Designing a minibinder against a bacterial sugar isomerase

A phenylalanine sits amid a hydrophobic patch of β-strands on our target, bacterial 5-dehydro-4-deoxy-D-glucuronate isomerase. Leucines, methionines and alanines share the patch, and arginines stand at its rim. All structures and binding outcomes here come from computation, and none has been measured in a laboratory.

Target sequence: MPPPDPGDTANSNRRTIYKYLVPDVLPTCQLLMGMTRLEEGSLWNTMPCHTHERRMEAYFYFDMADDSLVFHMMGEPQETRHLVVRNRQAVLSPSWSLHSGVGTGSYTFIWAMVGENQTFPDMDHVAMSDLR

Starting binder, 66 residues: SVEIEIDPDGNVTRARLTPDDDDDPEELVIEELDPDDPNIIVIRFFFNGEQLAELTIDGDKVTVTV

A model of the two together, with the target as the first chain:
């Protein structure tokens, strides 16, 4: 696996990304899957973004302190929703939805994307100033 | 339309996507199993009733079975 994007401290998103099921290895796979582990002190799993190649997405959060929370942002950029997620809880959402999370402490999560003929997604950046 | 289910107590989380046009509904289910060892996490992913993968997390060791 190539070295993951380490992030940086200024954005509180230093992390390690593990890709387990990606179409580069298995192009007929209906499931993309990986894991992202935030370093201690980092809180953001990803900046707000969305993809347009998947039909459904799943996020399973774990390795969180018992009193810790993740605020999982989803929905359209102009009409965002925020879920309160605790250790060993999951969020399922459509692929057109934003996906971003910020925790009260570091955490790890499994990400999965499902549908036929899945490819590794291109991510579209969404500016923080565009969120409502 | 989209129907999303989050089970805060749950071993099963379900999302059901119903398209606005003539496509059939699609369903993604995540099932967390309760293994004998509480330090191990086992998760199964189902799409339209078919198990696509099982993920086992044992500390730093992650095993994926398709």

The binder lays its own sheet across this patch, with Ile41 and Ile43 covering that phenylalanine, the target's Phe60. Each mutant carries one or more swaps in the binder and is compared with the incumbent, the best design so far, from which it is made.

I40Y+I43Y is predicted to destabilize the complex severely. In the incumbent, loop residue Ile40 grazes the target's Arg88, while Ile43 on strand 4 rests against its Phe60. The mutant has no reliable placement. Tyrosine may be too bulky at position 43, though either swap could be responsible.

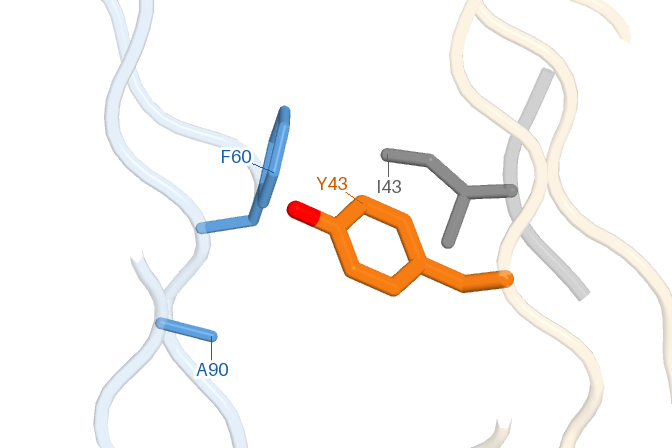
I43Y overlaid on the earlier pose near target Phe60 and Ala90, with the old side chain gray, the new one orange and target residues blue. The close-ups each come from a single predicted structure, whose polar contacts are dashed; the text goes by what most predictions agree on, which may be fewer bonds.

E26D+I43W is predicted to diminish binding sharply. The binder's Glu26, on strand 3, forms a salt bridge with target Arg55. A shorter aspartate might not reach, and tryptophan might crowd target Phe60, but the modelled complex is too uncertain to confirm either idea.

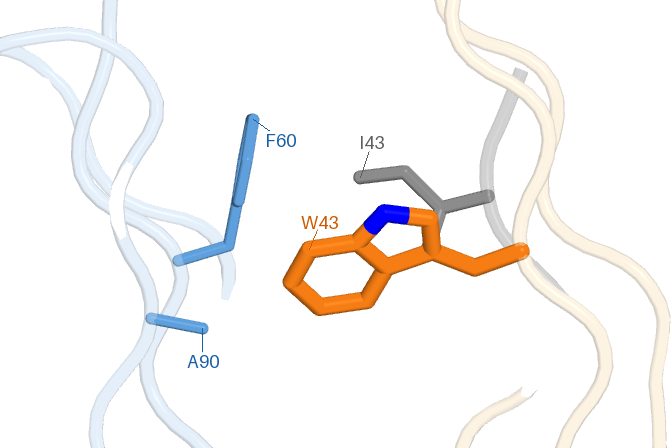
I43W beside target Phe60 and Ala90.

With R16Y, predicted binding is greatly diminished. The binder's Arg16, on strand 2, has no lasting contact with the target, yet the mutant cannot be positioned with confidence. The contacts do not explain this result.

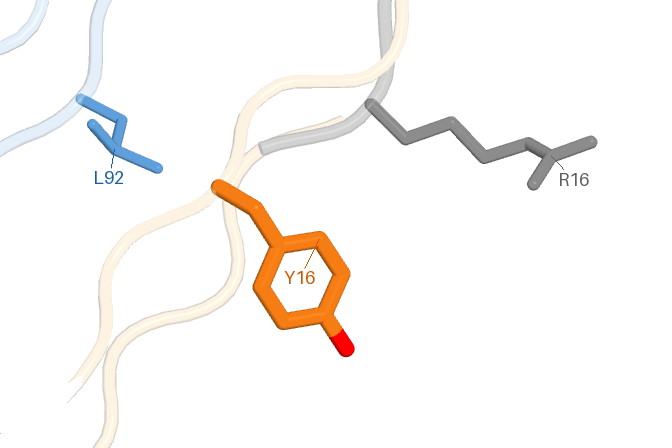
R16Y overlaid on the earlier pose, with target Leu92.

L17M+L28F is predicted to stabilize the complex and becomes the incumbent. On strand 2, Met17 keeps leucine's contact with target Met56 and adds Arg54. On strand 3, Phe28 retains the target's Met56, Leu92 and Val114 and also reaches Leu31, Glu57 and Ala58. The ring plausibly fills this largely nonpolar hollow better, although the swaps share the credit. Elsewhere, the binder's backbone gains hydrogen bonds to target Arg88, while its Glu26 loses the salt bridge.

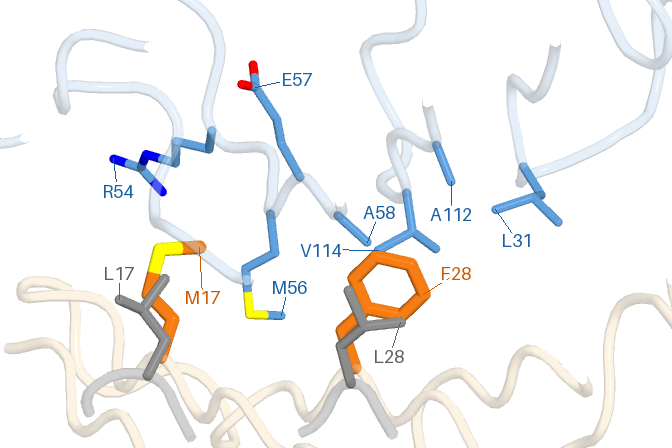
L28F and L17M among target Leu31, Arg54, Met56, Glu57, Ala58 and Val114.

F47T is predicted to destabilize the complex strongly. The binder's Phe47, on strand 4, lies against target Gln30 and Val114, and with threonine no dependable arrangement emerges. A small, partly polar side chain probably cannot cover the same surface.

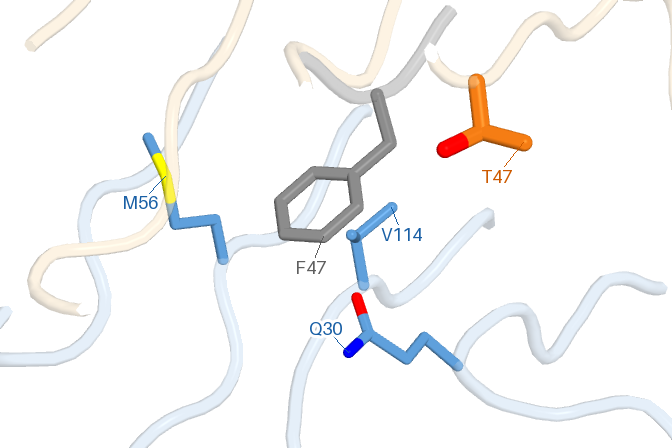
F47T with target Gln30, Met56 and Val114.

For P19R+E26D+E32Y, the prediction is greatly diminished binding. The incumbent's Pro19 and Glu26 only brush the target, but its Glu32, on strand 3, touches target Phe60 and pairs with Arg88. The mutant's placement is unresolved. Crowding by tyrosine is one possible cause, and repulsion between the new arginine and target Arg54 is another.

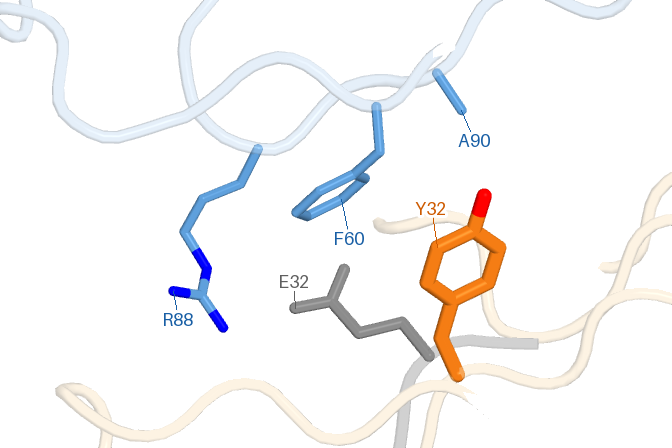
E32Y with target Phe60, Arg88 and Ala90.

I30L+I43L leaves predicted binding about the same, so the incumbent stays. On strand 3, Leu30 keeps isoleucine's contact with target Leu92 and adds Phe60, which the binder's residue 43 still touches. Both swaps preserve size and hydrophobicity, which may be why the pair is tolerated.

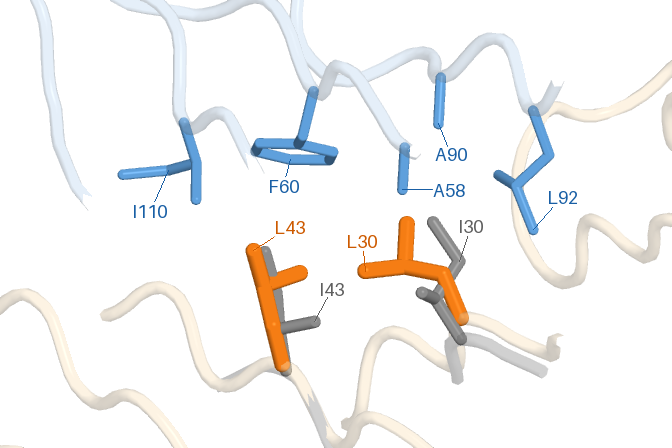
I30L and I43L with target Ala58, Phe60, Ala90, Leu92 and Ile110.

L52Y is predicted to diminish binding drastically. On strand 5, the binder's Leu52 nestles against target Gln30 and Leu31, whereas the tyrosine mutant finds no convincing fit. This edge may lack room for a long, rigid ring.

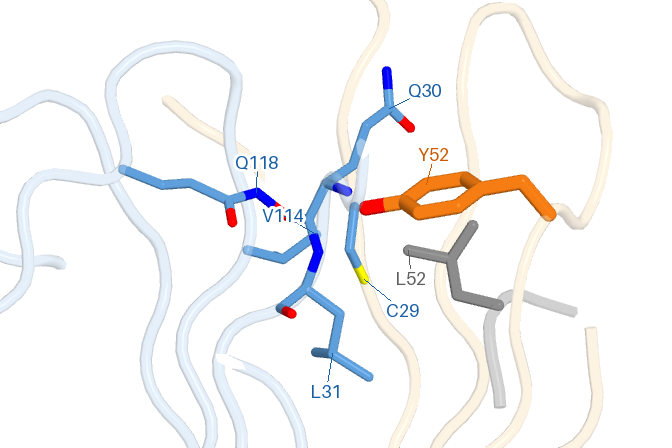
L52Y overlaid on the earlier pose, near target Cys29, Gln30 and Leu31.

F28Y+E32Q+D37Q is expected to destabilize the complex severely. It adds a hydroxyl to the binder's closely packed Phe28, removes the charge that pairs Glu32 with target Arg88, and alters a loop residue whose backbone bonds to that arginine. Burying the hydroxyl could be costly, but the swaps are not separated and the mutant's structure is unreliable.

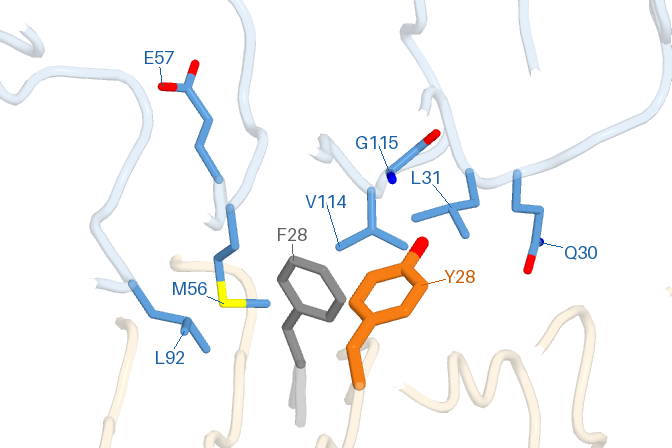
F28Y overlaid on the earlier pose, among target Leu31, Met56, Glu57, Leu92 and Val114.

P19E+E32V+N39D is predicted to boost binding, and all three swaps carry forward. Where Pro19 on strand 2 only skimmed target Arg54, Glu19 lies against the target's Met56 and Pro94 and hydrogen-bonds to the backbone and side chain of Ser95. The binder's Val32 gives up the salt bridge but still touches target Phe60, and its loop residue 39 remains without a steady partner.

The binder's Gly10 to Val12 loop also engages target Arg88 and Gln89, partly through backbone hydrogen bonds, while some contacts with target Leu92 and Pro94 lapse. The new hydrogen bonds may outweigh those losses, though no single swap can be credited.

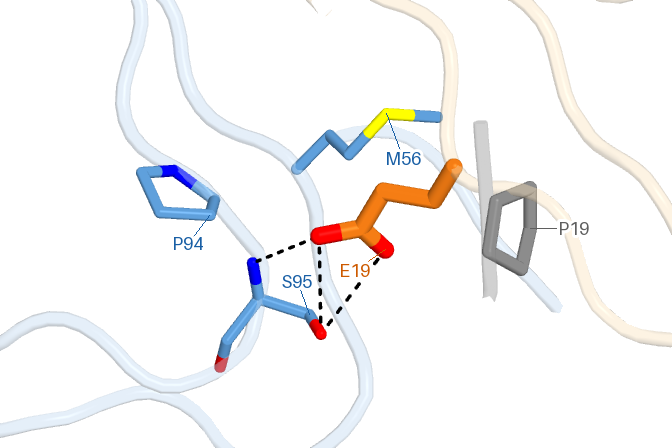
P19E with target Met56, Pro94 and Ser95, the old binder overlaid on the new pose.

E26D+I43L is predicted to destabilize the complex. Locally little changes: binder residue 26 still grazes target Met56, and residue 43 still meets target Phe60 and Ile110. Although the binder's Ile30 regains target Leu92, its Gly10 to Val12 loop loses the new contacts, which may account for the decline.

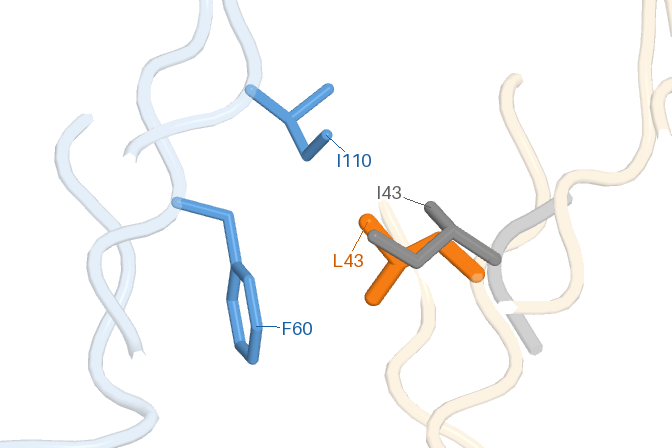
I43L with target Phe60 and Ile110.

E26R+L52T+V62I diminishes predicted binding. Unlike the glutamate it replaces, Arg26 sits firmly against target Met56 and hydrogen-bonds to Ser95 and the Arg54 backbone. On strand 6, Ile62 keeps valine's contact with target Tyr20. Thr52, however, only brushes target Cys29 and Leu31, where leucine fitted closely. Lost hydrophobic packing may cost more than the added hydrogen bonds return.

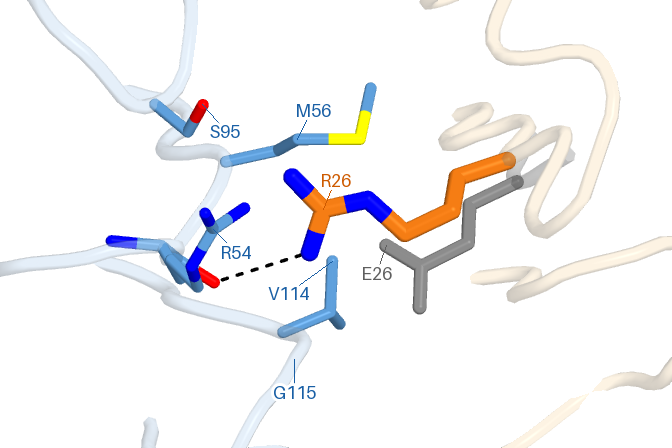
E26R with target Arg54, Met56 and Ser95.

F28R+I30E is predicted to destabilize the complex greatly. The incumbent's Phe28 and Ile30 both touch target Ala58, and the ring also reaches Met56, Ala112 and Val114. No trustworthy pose results, probably because the new charges would have to shed water against a mostly nonpolar surface.

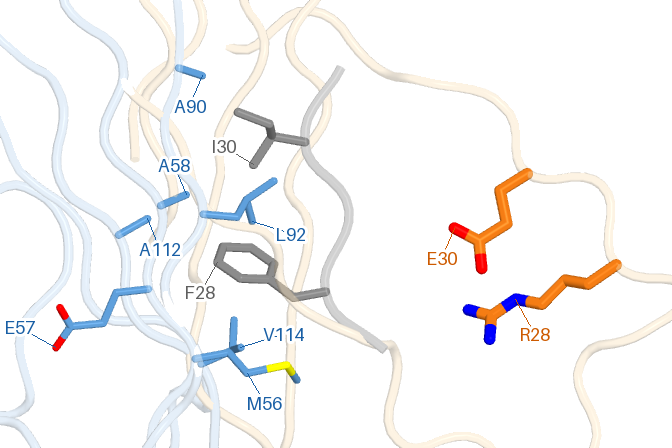
F28R and I30E overlaid on the earlier pose, near target Met56, Ala58, Leu92 and Val114.

D34P makes essentially no difference to predicted binding and is not kept. Neither aspartate nor proline at this binder loop position contacts the target consistently, and the loop apparently accepts the stiffer residue.

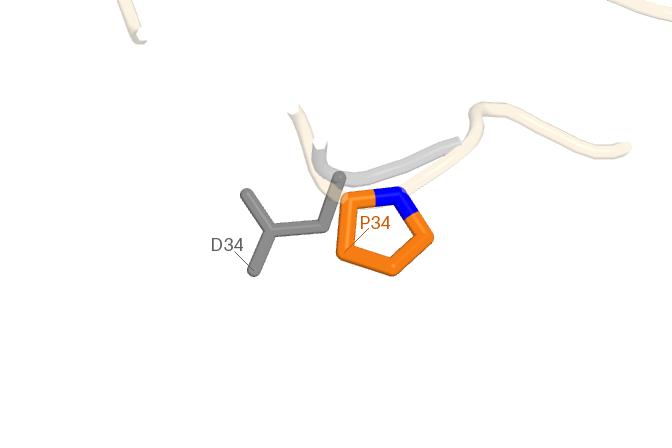
D34P, with no target residue near enough to draw.

V2E is predicted to boost binding and gives the new incumbent. On strand 1, Val2 has no steady target contact by this stage, and Glu2 merely grazes target Leu92. The binder's Val66 also loses a contact with target Leu26. These changes do not explain the gain.

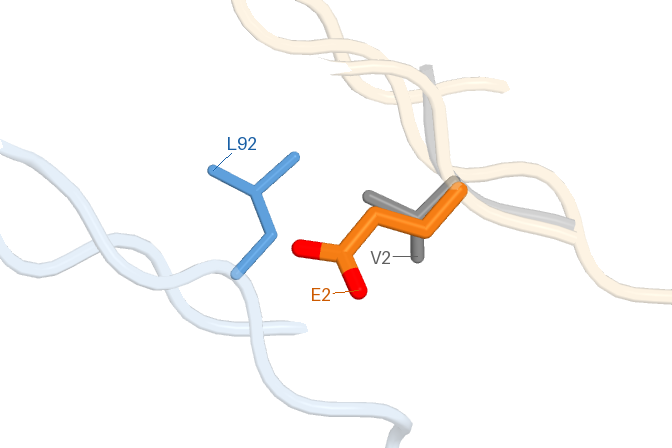
V2E near target Leu92.

With M17Q+I43L, the complex is predicted to be strongly destabilized. The binder's Met17 spans target Met56, Leu92, Ser93 and Pro94. Glutamine keeps only Met56 of these, while adding hydrogen bonds to Ser95. Leu43 holds isoleucine's partners, and the binder's Phe28 and Ile30 gain some packing, but its Gly10 to Val12 loop lets go. That also happens with E26D+I43L, so glutamine's polarity may be only part of the cause.

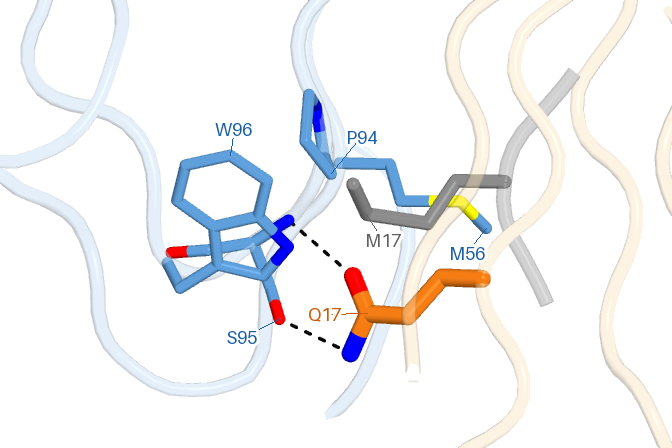
M17Q with target Met56, Pro94, Ser95 and Trp96, the old binder overlaid on the new pose.

E19P+F28L, which restores two starting residues, is predicted to diminish binding sharply. Proline cannot make glutamate's hydrogen bonds to target Ser95, and leucine loses the target's Ala58 and Ala112 while picking up Leu92. New contacts from the binder's Glu2 and Ile4 evidently do not compensate. This supports the joint value of Glu19 and Phe28 without ranking them.

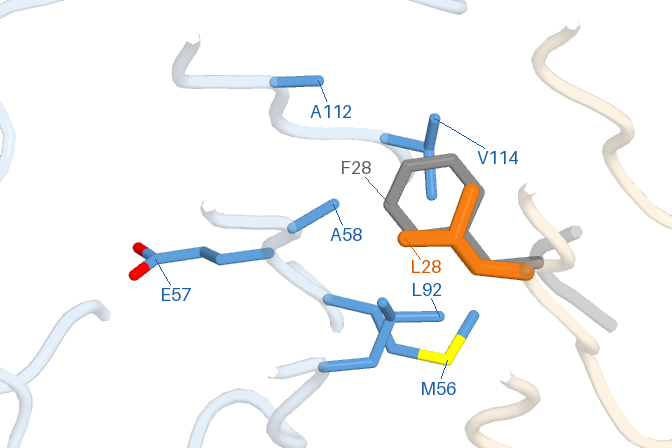
F28L among target Met56, Glu57, Ala58, Leu92, Ala112 and Val114.

F28S+I41W is expected to destabilize the complex severely. Serine would vacate most of the space that the binder's Phe28 fills, while tryptophan adds bulk where Ile41, on strand 4, meets target Phe60, Phe62 and Arg88. A cavity and a clash are both plausible, but the mutant's position is too uncertain to tell.

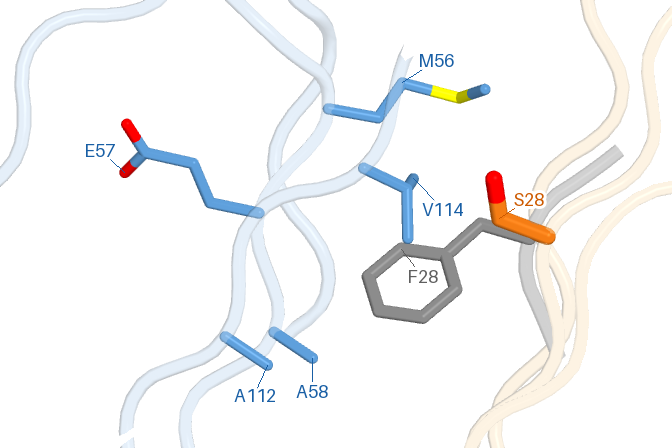
F28S overlaid on the earlier pose, with target Met56, Glu57, Ala58, Ala112 and Val114.

M17Y+E26K+F45M is predicted to diminish binding. Tyr17 keeps most of methionine's partners but loses target Ser93, and Lys26 only skims target Met56. On strand 4, Met45 retains the target's Leu31, Met33 and Ala112 but loses Ile110. A flexible chain may cover this surface less well than a ring, though the other swaps could contribute.

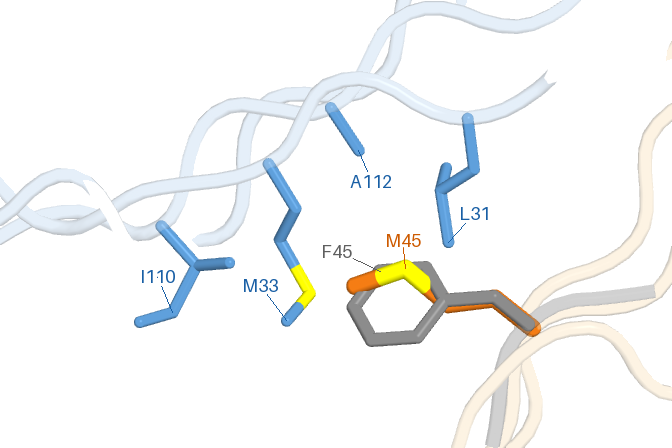
F45M with target Leu31, Met33, Ile110 and Ala112.

The best design overall is V2E+L17M+P19E+L28F+E32V+N39D. Together these swaps are predicted to boost binding greatly over the start, with a confidently modelled interface.

Final sequence: SEEIEIDPDGNVTRARMTEDDDDDPEEFVIEVLDPDDPDIIVIRFFFNGEQLAELTIDGDKVTVTV

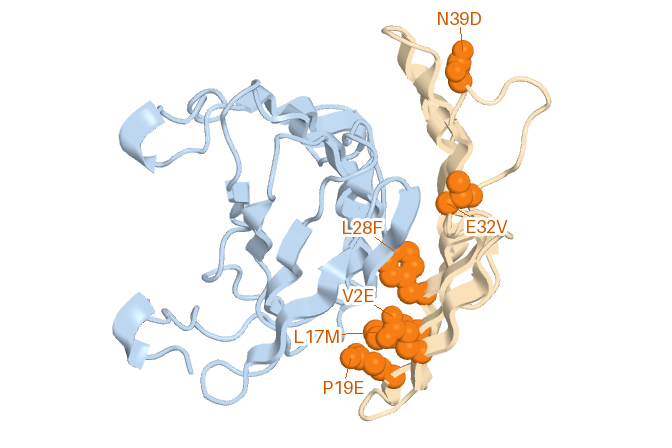
The final complex, target pale blue and binder pale orange, with side chains that differ from the start as orange spheres.

The predictions favor a binder with a closely fitted hydrophobic face. They favor phenylalanine at position 28, over target Met56, Ala58, Ala112 and Val114, along with phenylalanines at 45 and 47. Medium aliphatic side chains suit binder positions 30, 41 and 43, around target Ala58 and Phe60, and leucine suits 52, beside target Leu31. Valine serves at 32 without a salt bridge.

At the rim, the predictions favor methionine at binder position 17, glutamate at 19 bonding to target Ser95, and a loop whose backbone meets target Arg88 and Gln89. Glutamate at binder position 2 helps for unclear reasons. The clearest swaps to avoid, each tested alone, are F47T, L52Y and R16Y. Combined swaps also argue against large rings at 41 and 43, charge at 30, and smaller or polar side chains at 28.